User: The target is a glyoxalase/bleomycin resistance/dioxygenase family protein from Actinomycetes.

Target sequence: MHRSRLHVVLIDSPPDVADAGVAFWGAVIGREPQPEPGTPFTVLAPLGAGQVLAHQRLQDGPPRIHLDVETDDTAAEVARVERLGATKLSEQEDGCVQLRDPTGLVFCVVPVQSPDFDEYANTWP

Starting minibinder: SNERDERDYDRLVFIFFLWLRYYRNQGYSFEEAKEKFARFLQNKLDKGRISQEVFDRIMEKVEEQRQ

Model: All structures and outcomes here come from computation, not from an assay.

User: What happens to predicted binding if we go with Q26D? Binder Gln26, on helix 1, rests against target Gln59.

Model: Predicted binding gets much weaker, with no reliable placement on the target. Aspartate's charge or shorter reach may suit Gln59 poorly.

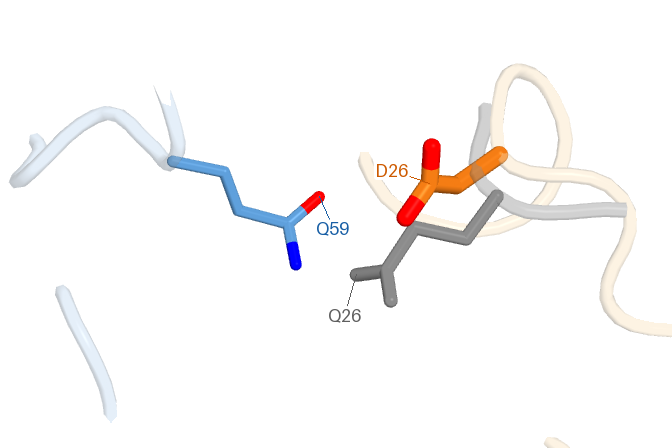
Q26D beside target Gln59, with the old side chain gray, the new one orange and target residues blue. Dashes in these pictures mark polar contacts in a single prediction; the description keeps to bonds found in a majority of the models.

User: What's the verdict on I15L+N25Q+Q52E? Binder Ile15 touches target Glu36 and Phe41, binder Asn25 grazes target Gln92, and binder Gln52 makes no lasting contact.

Model: Unfavourable, with weaker predicted binding. The binder sits differently, its Leu15 meeting target Gln113 while neither other new residue holds a contact. No single swap can be blamed.

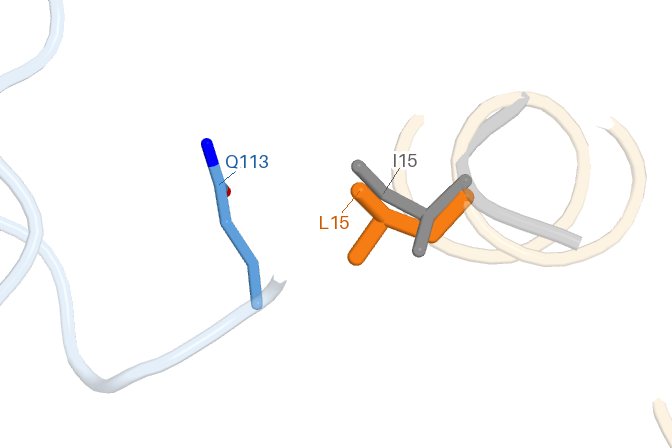
I15L near target Gln113, with the old binder overlaid on the new pose.

User: Is R11H+Q26N expected to make a stronger or weaker binder? Besides binder Gln26, this changes Arg11, which salt-bridges target Glu36 and hydrogen-bonds the target backbone at Gln34 and Pro35.

Model: Much weaker in the prediction, with no convincing bound arrangement. Losing arginine's polar network is a plausible cause, though either swap could contribute.

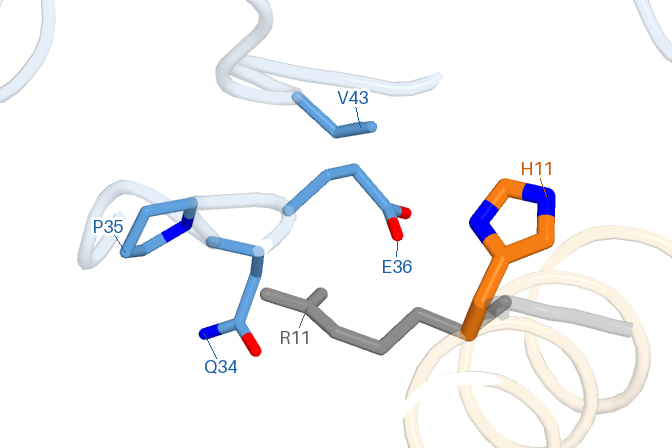
R11H with target Gln34, Pro35 and Glu36.

User: True or false: R11V, removing that arginine alone, changes computed binding very little.

Model: False; predicted binding deteriorates sharply, and placement becomes uncertain. Valine presumably lacks the reach, charge and hydrogen-bond donors this site needs.

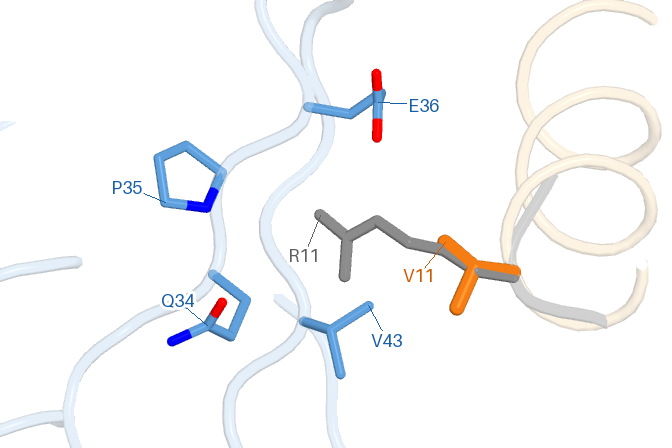
R11V on the earlier pose, near target Gln34, Pro35 and Glu36.

User: Is the modelled interaction reinforced by R11N+L18I? Alongside that arginine, this replaces binder Leu18, which nestles against target Leu10 and Phe41.

Model: No, it is predicted to be badly undermined, with no settled pose. Polarity alone may not replace arginine, but isoleucine's branching could also interfere.

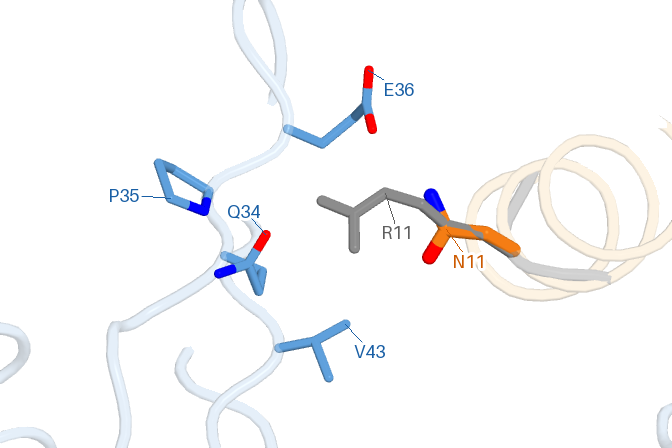
R11N on the earlier pose, near target Gln34, Pro35 and Glu36.

User: Predict how F17I+R21E+R24A shifts affinity. Binder Phe17 and Arg24 touch target Gln113 and Gln92 respectively; binder Arg21 salt-bridges target Asp68 and contacts Cys108.

Model: Downward; predicted affinity drops steeply, and no dependable complex emerges. Glutamate facing Asp68 probably brings repulsion, although the other swaps also remove contacting side chains.

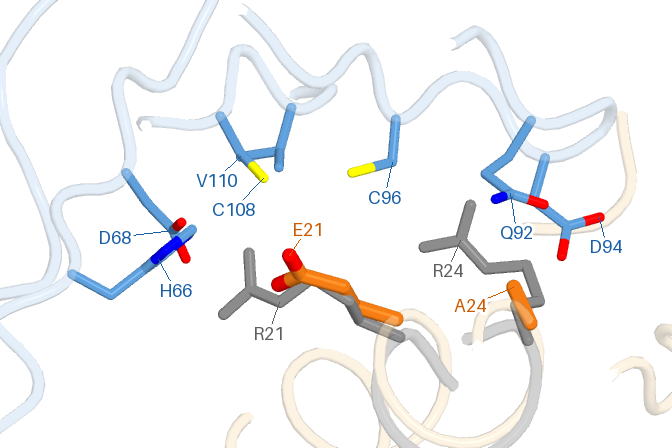
R21E and R24A on the earlier pose, near target Asp68, Gln92 and Cys108.

User: What happens with F17L+W19Y+F40L? Besides binder Phe17, this changes Trp19 and helix 2's Phe40. Both touch target Thr39, and the latter also meets target Glu36.

Model: Computed binding gets far weaker, leaving the pose unresolved. Shrinking three aromatic residues together may sacrifice too much packing.

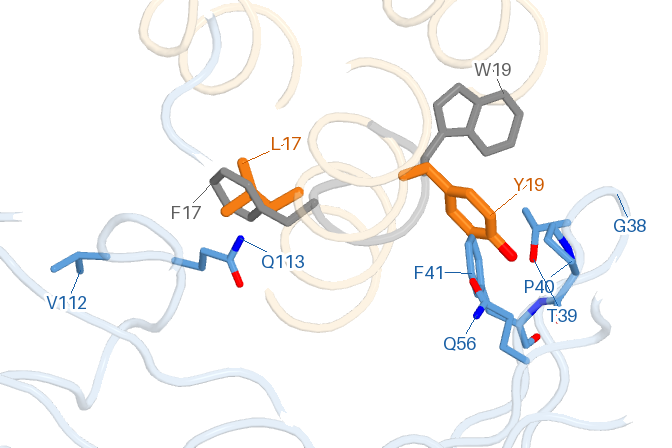
W19Y and F17L on the earlier pose, near target Thr39 and Gln113.

User: What's the verdict on W19F alone, at that contact with target Thr39?

Model: Neutral. Predicted binding is about unchanged, so the starting design remains the incumbent. Binder Phe19 still meets Thr39, suggesting a smaller ring suffices. Binder Val13 gains target Gln113, while binder Phe14 loses target His7.

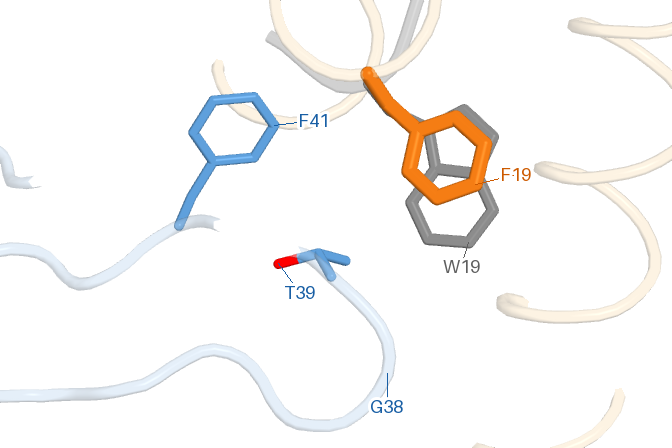
W19F with target Gly38, Thr39 and Phe41.

User: Is R11L+Q67K predicted to bind more strongly or more weakly? It replaces the arginine paired with target Glu36 and the binder's terminal Gln67, which brushes target Glu93.

Model: Far more weakly, in the prediction, with no clear docking position. As with valine, a hydrophobic residue seems unable to replace arginine's bonds.

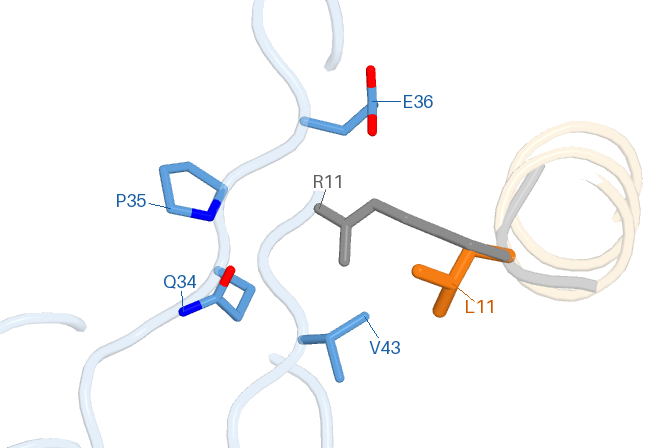
R11L on the earlier pose, near target Gln34, Pro35 and Glu36.

User: True or false: R24L, where the binder leans on target Gln92, changes modelled binding very little.

Model: False; predicted binding improves, and this variant becomes the incumbent. Leucine lies against target Gln92, Glu93 and Asp94, and that broader packing may explain the gain. Binder Leu12 picks up target Glu36, while binder Leu20 leaves Asp94.

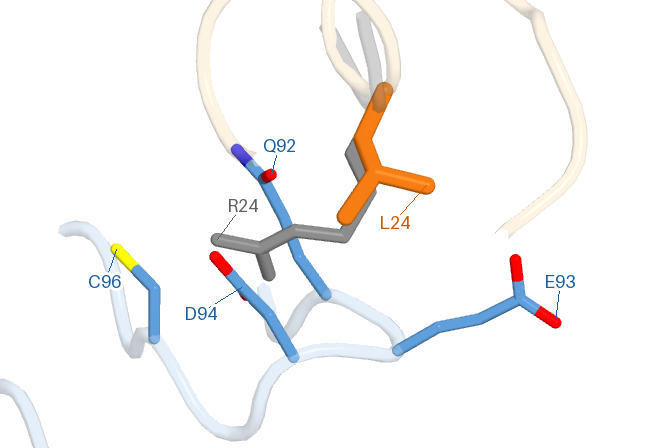
R24L with target Gln92, Glu93 and Asp94.

User: Is N25T expected to reinforce the interaction? The incumbent's Asn25 hydrogen-bonds to target Gln92.

Model: No, the modelled interaction is undermined. Threonine only grazes Gln92, so the lost bond probably matters. Binder Leu12, Arg21 and Phe30 also lose contact with target Glu36, Cys108 and Asp94, respectively.

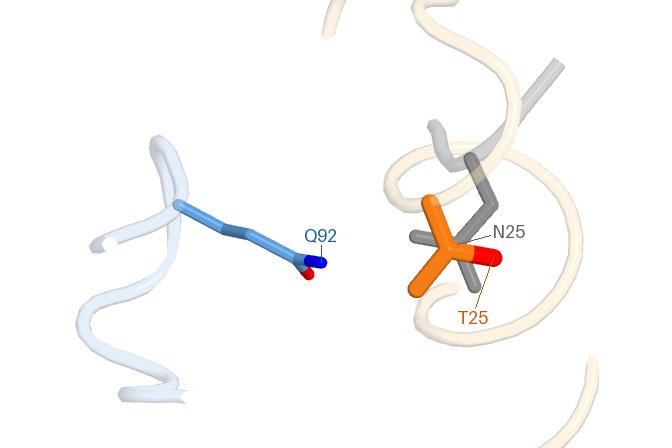
N25T beside target Gln92.

User: Predict the direction in which F14W+W19F shifts affinity. Binder Phe14 sits against target Val8, Val43 and Val52, and binder Trp19 against target Thr39.

Model: Upward; predicted affinity rises, and both swaps join the incumbent. Binder Trp14 covers target His7, Val43, Val52 and Ala54, binder Phe19 keeps Thr39, and several neighbouring contacts shift. Since W19F alone is neutral on the starting design, the larger ring filling this mostly hydrophobic patch probably drives the gain.

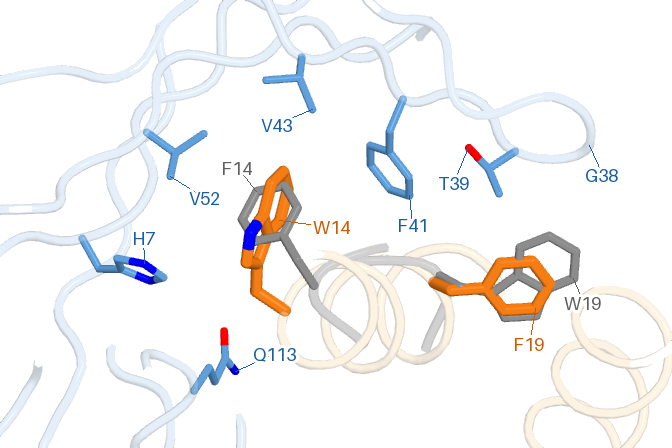
F14W+W19F with target His7, Thr39, Val43 and Val52.

User: What happens with R11F+F40Y? Binder Arg11 still holds its polar network, and binder Phe40 touches target Glu36, Gly38 and Thr39.

Model: Predicted binding gets much weaker, without a trustworthy pose. That fits every other variant lacking Arg11, though tyrosine may contribute.

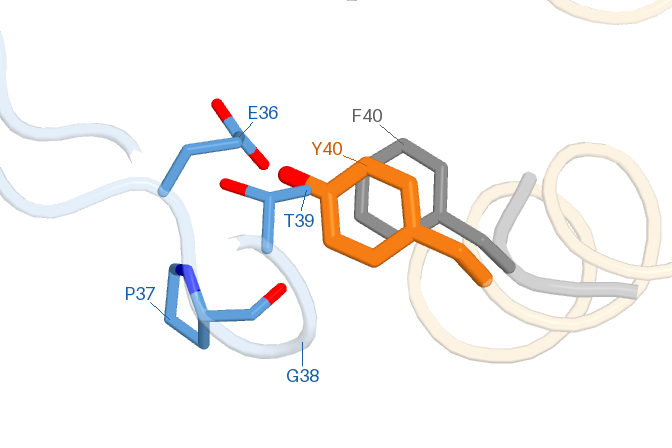
F40Y on the earlier pose, near target Glu36 through Thr39.

User: What's the verdict on D10L+I15W+N25R? Binder Asp10 touches target Pro115, binder Ile15 meets target Phe41, and binder Asn25 bonds to target Gln92.

Model: Strongly unfavourable for predicted binding, with the placement in doubt. Tryptophan may crowd the interface, but the three effects cannot be separated.

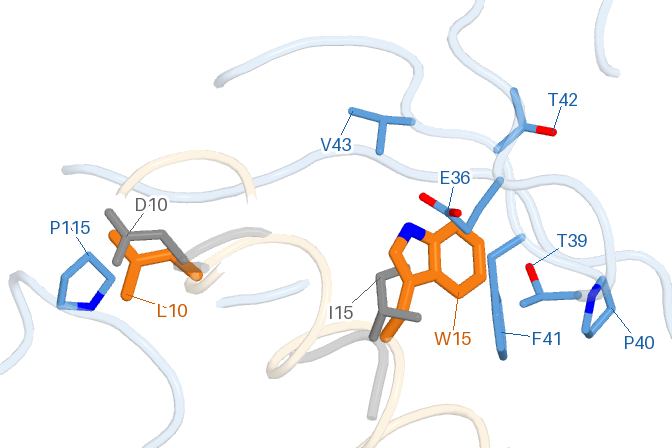
I15W and D10L on the earlier pose, near target Glu36, Phe41 and Pro115.

User: Is Q26N+F40Y predicted to be stronger or weaker? The old residues touch target Gln59 and the target's Glu36 loop, respectively.

Model: Weaker, as modelled. Yet binder Asn26 retains Gln59, and binder Tyr40 hydrogen-bonds to target Glu36 while touching Pro37 and Thr39. These contacts don't explain the decline.

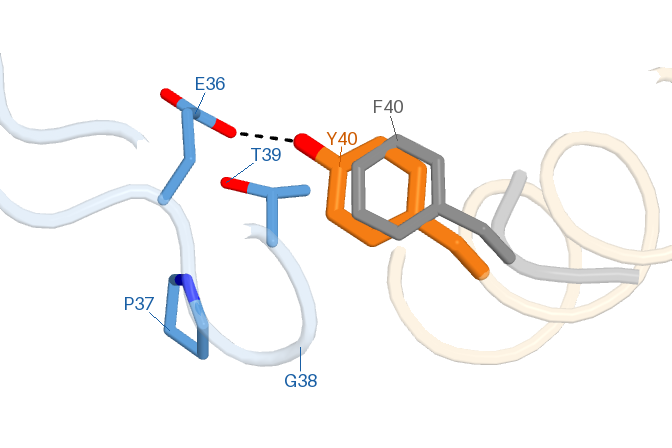
F40Y with target Glu36, Pro37 and Thr39.

User: True or false: L18V+L24V+F40I changes predicted binding very little. In order, the old residues meet target Leu10 and Phe41, Asp94, and the Glu36 loop.

Model: False; computed binding deteriorates greatly, and no reliable arrangement appears. Smaller, beta-branched residues may pack less fully and suit the helices poorly.

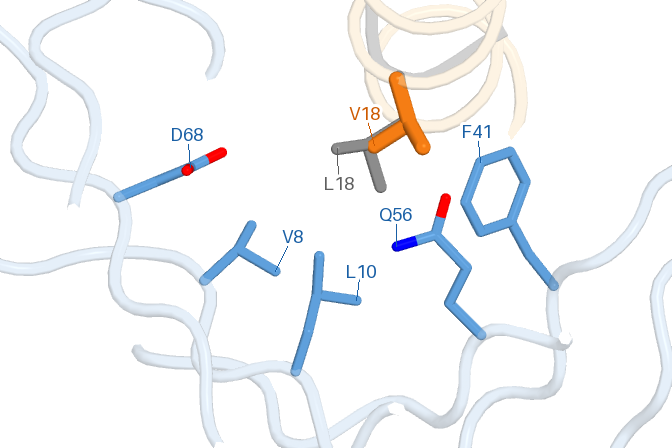
L18V on the earlier pose, near target Leu10 and Phe41.

User: Is R21N expected to reinforce the interaction? Binder Arg21 pairs with target Asp68 and lies against Cys96 and Cys108.

Model: No, the prediction shows it severely undermined, with no secure pose. Short, neutral asparagine presumably replaces neither the salt bridge nor the packing.

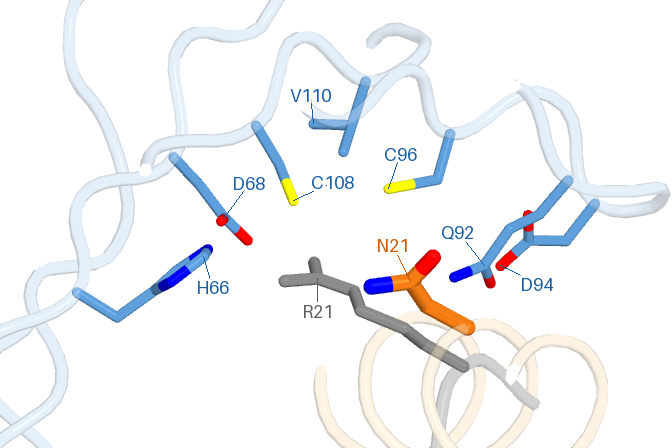
R21N on the earlier pose, near target Asp68, Cys96 and Cys108.

User: Predict how L24R+Q65L+R66G shifts affinity. Binder Leu24 now touches target Asp94; Gln65 and Arg66, in the binder's tail, make no persistent contact.

Model: Upward; predicted affinity rises, and all three swaps are kept. The restored arginine meets target Gln92 and salt-bridges Glu93, while the new tail residues stay unengaged. Among other shifts, binder Gln26 gains a hydrogen bond to target Gln59. These bonds may help, but leucine beats arginine in the starting design, so context or the tail swaps may matter.

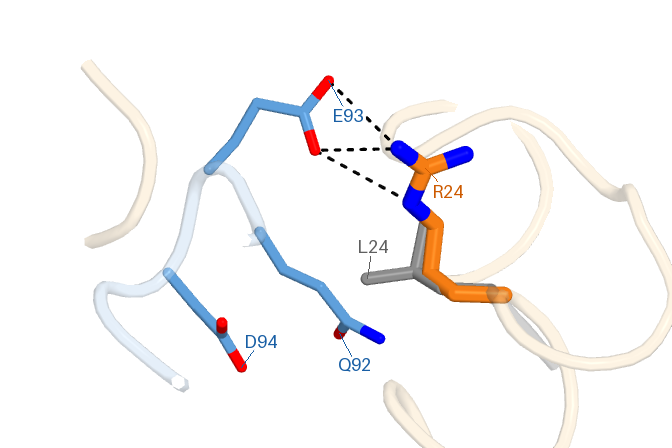
L24R with target Gln92, Glu93 and Asp94.

User: Which design is best overall?

Model: The incumbent, carrying F14W+W19F+Q65L+R66G, is predicted to bind far better than the start.

Its sequence: SNERDERDYDRLVWIFFLFLRYYRNQGYSFEEAKEKFARFLQNKLDKGRISQEVFDRIMEKVEELGQ

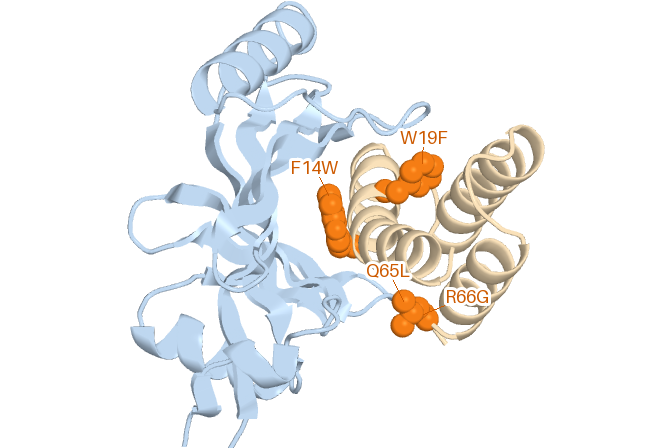
The final complex, target pale blue and binder pale orange, with side chains that differ from the start as orange spheres.

User: What does this target want from a binder?

Model: The predictions favour a helix with two arginine anchors: binder Arg11 for target Glu36, and binder Arg21 for target Asp68 and His66. Between them they favour hydrophobic packing, with binder Trp14 on the patch around target Val43 and Val52, and binder Leu18 on target Leu10 and Phe41.

Around this core, they favour keeping binder Gln26 for target Gln59, and binder Asn25 near target Gln92. Binder Ile15, Phe17 and Phe40 also look worth keeping, though that evidence comes from combined swaps. Binder position 19 accepts tryptophan or phenylalanine, and position 24 leucine or arginine, depending on context.

The predictions argue against replacing either anchor, putting aspartate at position 26, or shrinking several packing residues at once.